# Minibinder mutations against a blue copper protein

The target was a blue (type 1) copper domain-containing protein.

Target sequence: MTDELAYEPKRIQVEAGTTVTFENIGNVSHTVTAYEDKLPEGAEYFASGGFDSEQVARNAWFGKAGGVISSNETYEQAFEVPGRYEYFCIPHEPAGMVGTVVVGQ

Starting minibinder: QSIEELFKEFEKLAKEPEVEKKMLNNRKYYDAFNIYVILKEAYENGKKKSLIRHAKRAIKKLKWDDPELKKIRKELEKMLKKLEQ

Predicted complex (target, then binder):
């Protein structure tokens, strides 16, 4: 995650069971928040801060910075179910800060 | 009016019960608040041009289709203009 409001790389491909580490290498704070309707069937919802749904994650962010990944912090997520996962940064979604993990079999 | 005063007034507005409810439950209001966050981040990072550019594009993209949203747009545009000076 960067001060250019981007996940780098924007798209990655991994094998099922891979743990992906999201690192904030900039000074601007970010989140990793799954689009709940863009998860493979059977996949568990994920968000930095450990929220159980997209709406809960968005509510926790608003005014309270819930789920924030600060400068030099990391968030780890294991991807067990094959498929396409789409996620975003809550405060920077209006700027198009979105990313994709494609999980193979 | 200084940019710091604009930020303070916007945060005060965002905490009003009717406005806060809309920002939690209306995607356009939620997005408008987050554009404010980007503008504040730009200021806090030395008027970083990339953040200013992102906020400007987001303002142009959002559909400002009711009178309260249009008032919020005007406040965001004041902040943007201050940052571009």
């Amino acid at each position: 995650m960067t001060d250019e409001l981007a996940y780098e790389p924007k798209r990655i491909q991994v094998e099922a069971g891979t743990t992906v580490t999201f690192e904030n290498i900039g000074n601007v704070s970010h989140t990793v928040t799954a689009y709940e309707d863009k998860l493979p069937e059977g996949a568990e919802y994920f968000a930095s801060g450990g929220f159980d749904s997209e709406q809960v994650a968005r509510n926790a962010w608003f005014g309270k910075a819930g789920g924030v990944i600060s400068s030099n912090e990391t968030y780890e997520q294991a991807f067990e179910v094959p498929g396409r996962y789409e996620y975003f940064c809550i405060p920077h979604e209006p700027a198009g800060m979105v990313g994709t993990v494609v999980v193979g079999q | 009016q200084s940019i710091e005063e604009l930020f303070k007034e916007f945060e005060k507005l965002a905490k009003e019960p009717e406005v806060e409810k809309k920002m939690l439950n209306n995607r356009k209001y939620y997005d408008a608040f987050n554009i404010y966050v980007i503008l504040k981040e730009a200021y806090e990072n030395g008027k970083k041009k990339s953040l200013i550019r992102h906020a400007k594009r987001a303002i142009k993209k959002l559909k400002w289709d009711d009178p309260e949203l249009k008032k919020i747009r005007k406040e965001l545009e004041k902040m943007l203009k201050k940052l571009e000076q």

All structures and binding outcomes here were predicted by computation, and none was measured.

## Trial 1: E41Y and L51V

E41Y in helix 3, together with L51V in helix 4, was strongly disfavored by the calculation, so the starting design remained the current lead. E41 had hydrogen-bonded to target H92 and packed against it and V28, while L51 rested on target L5. The mutant could not be placed reliably on the target. A bulky ring replacing the carboxylate, or a valine too short to reach L5, could have been responsible.

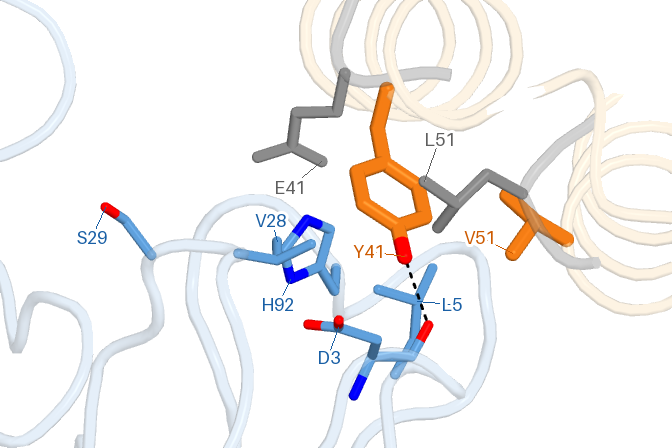
E41Y and L51V with target L5, V28 and H92, showing old side chains in gray, new ones in orange and target residues in blue. The close-ups each come from a single predicted structure, whose polar contacts are dashed; the text goes by what most predictions agree on, which may be fewer bonds.

## Trial 2: R27H

R27H, in helix 3, left predicted binding about the same and was not kept. The arginine had formed a salt bridge with target E93 but also lay near the positive target R58. Histidine made no lasting contact, and binder I35 lost its packing on target P94. Relief of the repulsion may have offset these losses.

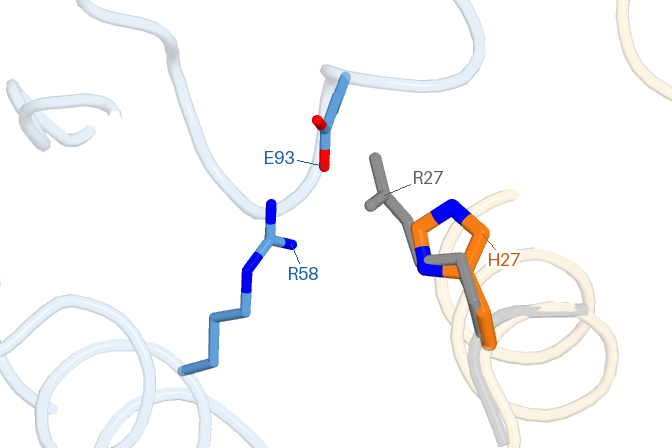
R27H with target R58 and E93.

## Trial 3: S50T

With S50T in helix 4, the design was expected to be a stronger binder and became the current lead. Serine had hydrogen-bonded to target E4, whereas threonine packed against it. The added methyl group may have offered a fit worth more than the hydrogen bond.

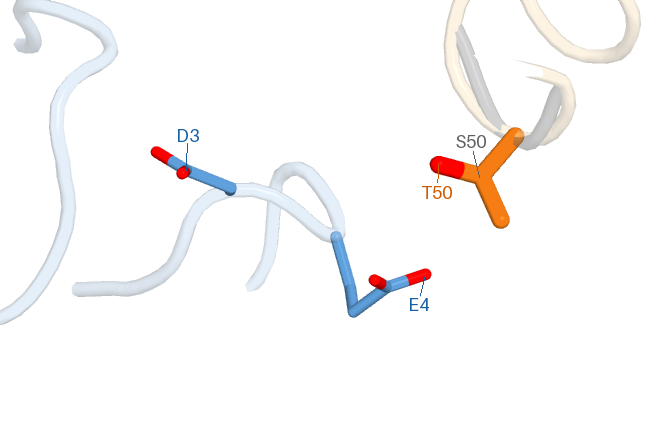
S50T with target D3 and E4.

## Trial 4: F33Y and N45Y

The calculation was indifferent to F33Y in helix 3 combined with N45Y in the following loop, and neither was retained. Either ring at position 33 packed on target F62. N45 had only grazed target N27 and V28, and the larger tyrosine settled against N27 with no evident benefit.

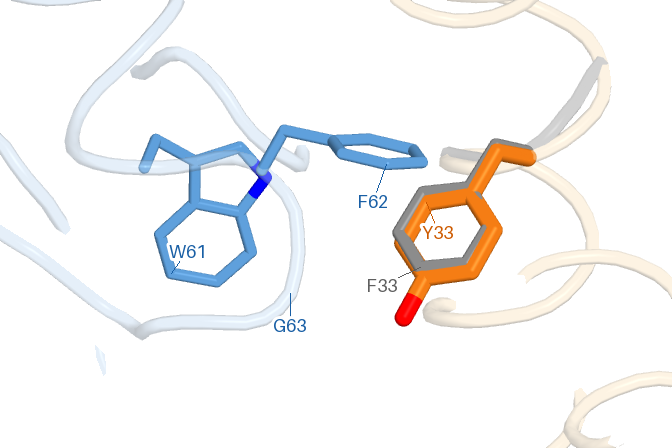
F33Y with target W61, F62 and G63.

## Trial 5: Y30F and F33Y

Y30F and F33Y, both in helix 3, were favored by the calculation and entered the current lead. Y30 had packed on target R58, F62 and I90 and hydrogen-bonded to the R58 backbone. Phenylalanine gave up that bond, kept the packing and also reached target W61. Y33 likewise added W61 to its contact with F62. Fuller packing around the target's aromatic rings may explain the gain, though this trial could not apportion it between the mutations.

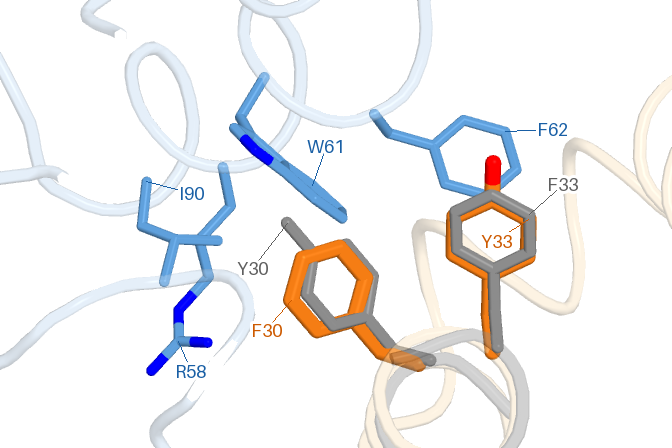
Y30F and F33Y with target R58, W61, F62 and I90.

## Trial 6: N34A

N34A, in helix 3, gave a stronger predicted binder and was carried forward. Asparagine had packed on target W61, P91 and P94 and hydrogen-bonded to the backbone of I90. Alanine touched only the prolines. A small, helix-favoring side chain plausibly suited this nonpolar surface better than an amide, which is costly to strip of water.

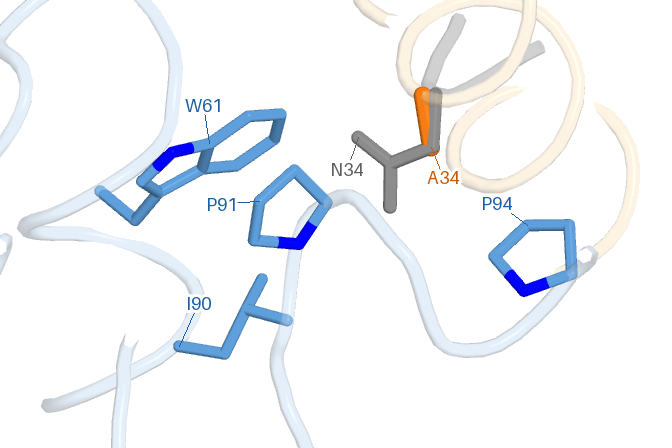
N34A with target W61, I90, P91 and P94.

## Trial 7: E75M

E75M made no appreciable difference to the prediction and was set aside. Neither side chain at this helix 5 position engaged the target steadily, so the added hydrophobic surface had no partner there.

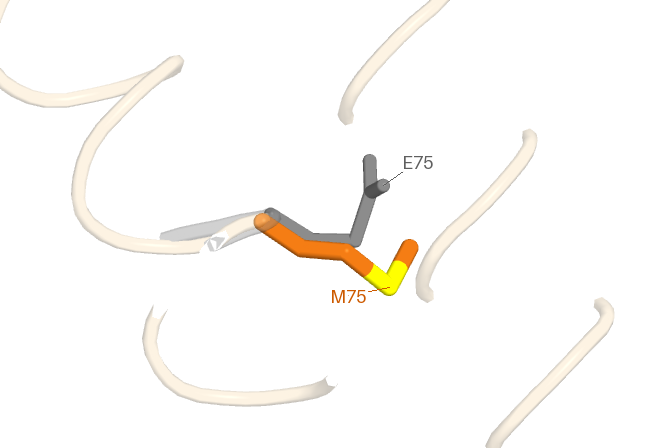
E75M, with no target residue near enough to draw.

## Trial 8: F7I and E20A

F7I in helix 1 and E20A in helix 2 were together expected to bind about as well as the current lead, which stood. Position 7 had no persistent target contact in either form. Alanine at position 20 packed on target F62 as glutamate had, while binder F30 lost touch with F62.

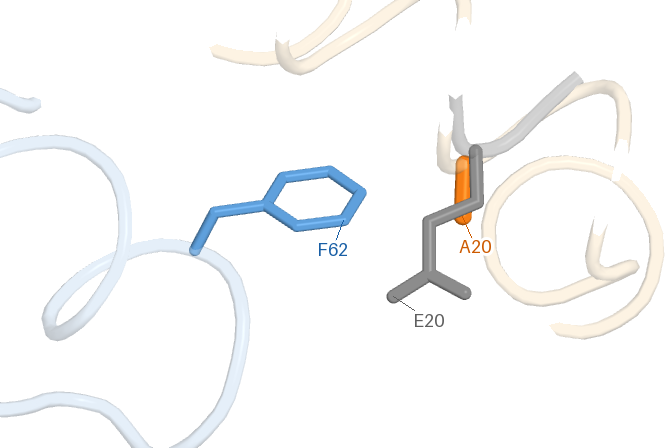
E20A with target F62.

## Trial 9: E68L and K70L

The helix 5 pair E68L and K70L was neither favored nor disfavored, and was dropped. Both positions lacked stable target contacts, whether they held charged residues or leucines.

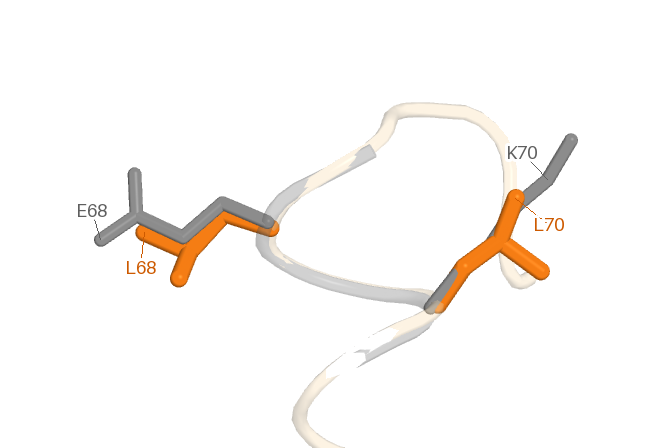
E68L and K70L, with no target residue near enough to draw.

## Trial 10: F30Y

Reverting F30Y in helix 3 produced a much weaker predicted binder, so the current lead kept phenylalanine. Tyrosine retained the packing on target R58, W61, F62 and I90 and restored the hydrogen bond to the R58 backbone, but binder L24 lost its backbone hydrogen bond to target Q55. Accommodating the hydroxyl may have shifted the surrounding interface. This single mutation showed that phenylalanine was preferred at position 30, at least alongside binder Y33 and A34.

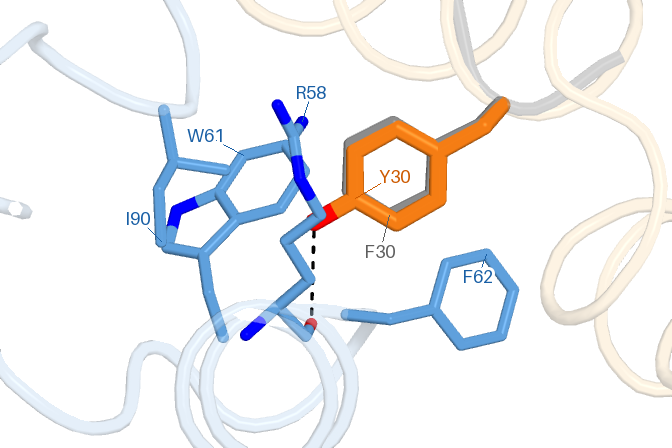
F30Y with target R58, W61, F62 and I90.

## Trial 11: L24I and A58N

The calculation heavily disfavored L24I in helix 2 with A58N in helix 4, and both were discarded. L24 had packed on target N59 and F62, with a backbone hydrogen bond to Q55. Isoleucine kept only F62. Binder N58 touched target P94 as alanine had, but binder H54 lost its hydrogen bond to the target E4 backbone, and binder D31 no longer sat near the like charge of target E93. Isoleucine's branching near the backbone, or a larger polar group against the proline, may have unsettled the fit.

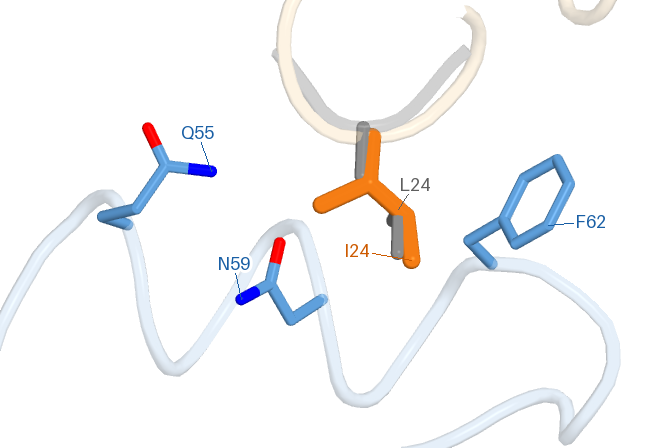
L24I with target Q55, N59 and F62.

## Trial 12: Y33F and A34K

Y33F and A34K, in helix 3, were expected to weaken binding greatly and were not adopted. F33 preserved the packing on target W61 and F62. K34 extended beyond the prolines to target W61 and I90 and formed a salt bridge with E93, but also approached the positive R58. Meanwhile, the binder lost L24's backbone bond to target Q55, R27's salt bridge to E93 and D31's packing on P94. Crowding by the long, charged lysine would agree with trial 6, although the tyrosine hydroxyl's removal may also have mattered.

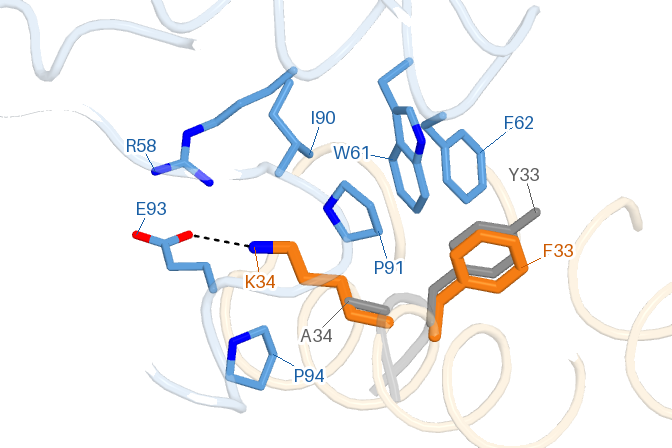
Y33F and A34K with target R58, W61, F62, I90, P91, E93 and P94.

## Trial 13: R27Q

Predicted binding was essentially unchanged by R27Q in helix 3, and arginine stayed. The neutral glutamine merely brushed target R58 and E93, giving up both the repulsion and the salt bridge. As with histidine, the two effects may have roughly cancelled.

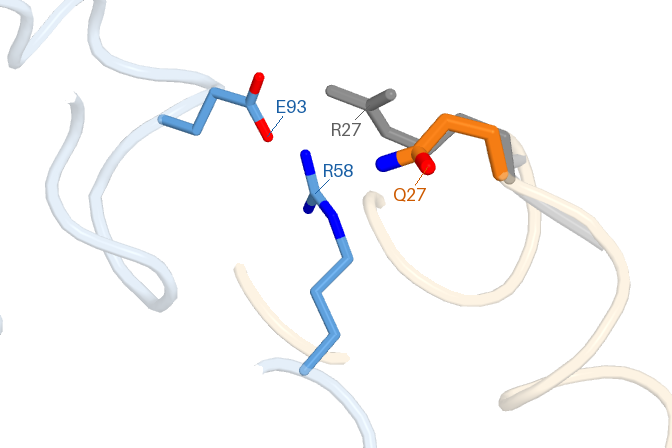
R27Q with target R58 and E93.

## Trial 14: Y36F

Y36F came out level with the current lead and was not taken up. Although it lay in helix 3 among interface residues, position 36 had no steady target contact with or without its hydroxyl.

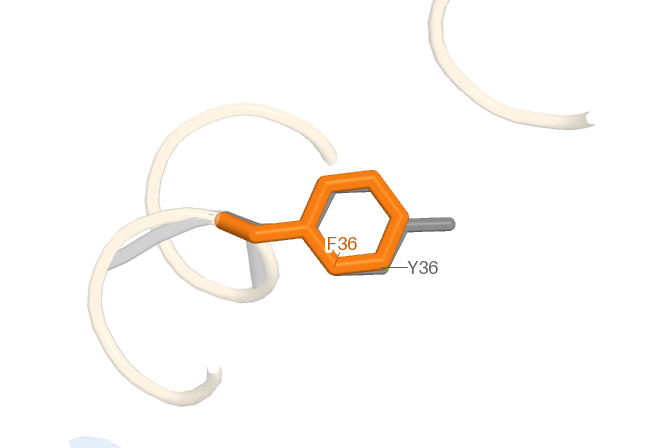
Y36F, with no target residue near enough to draw.

## Trial 15: E11K

The charge reversal E11K, in helix 1, was neutral in the calculation and was left out. Glutamate's faint contact with target G63 disappeared. Nearby, binder K15 gained a hydrogen bond to the target F62 backbone, without a net predicted benefit.

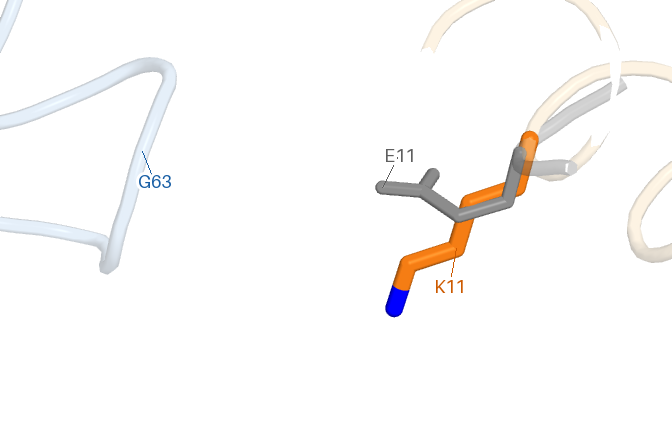
E11K with target G63.

## Trial 16: E20A and W64T

E20A in helix 2, this time with W64T in the loop after helix 4, was favored and became the current lead. A20 still packed on target F62, and neither residue at position 64 made steady target contact. Binder K15 gained a hydrogen bond to the F62 backbone, while binder F30 lost its F62 contact. These contacts did not explain the improvement, since each change had also appeared in a neutral trial (8 or 15). W64T was never tried alone, so the gain belonged to the pair.

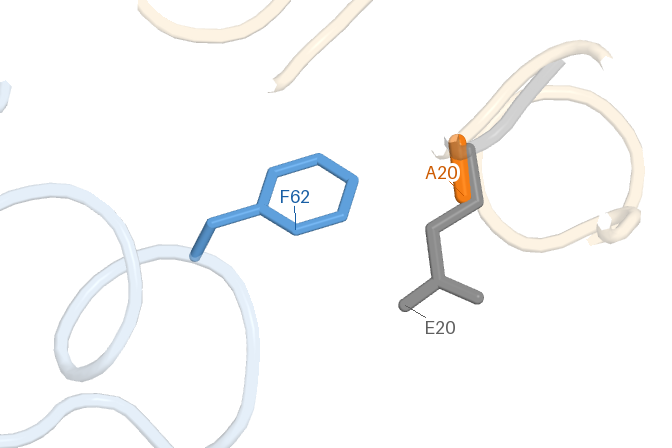
E20A with target F62.

## Final design

The best design carried E20A, Y30F, F33Y, N34A, S50T and W64T. It was expected to be a much stronger binder than the starting design, and its interface was predicted with confidence.

Final sequence: QSIEELFKEFEKLAKEPEVAKKMLNNRKYFDAYAIYVILKEAYENGKKKTLIRHAKRAIKKLKTDDPELKKIRKELEKMLKKLEQ

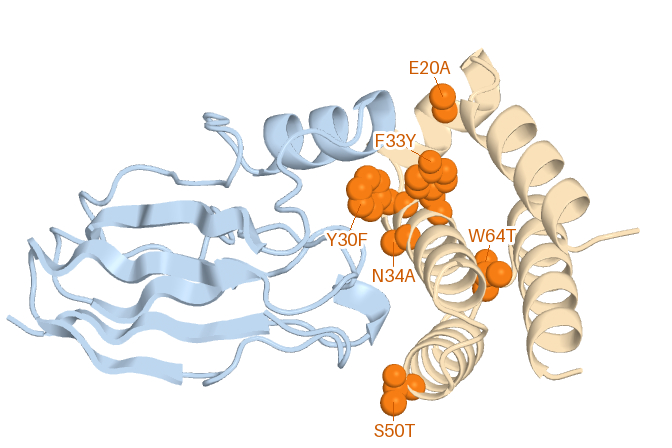
The final complex, with the target in pale blue, the binder in pale orange and side chains that differ from the start as orange spheres.

## What the target wanted

The predictions favored largely nonpolar packing around target W61, F62, I90, P91 and P94. Binder F30 and Y33 supplied aromatic rings, supported by V37 on W61 and by A20, M23 and L24 on F62. The clearest preferences were phenylalanine over tyrosine at binder position 30, a small alanine at 34 against the prolines, and threonine over serine at 50 against target E4.

The favored designs also kept binder I38 and the hydrogen-bonding E41 at target H92, L51 and H54 at target L5, A58 at target P94, and a positive K48 beside target D3. The combinations to avoid were E41Y with L51V, L24I with A58N, and Y33F with A34K, with the responsible mutation unresolved in each. Binder position 27 tolerated losing its charge, and hydrophobic substitutions in helix 5 brought no predicted gain. Overall, the calculation appeared to reward a close fit more than added hydrogen bonds or salt bridges.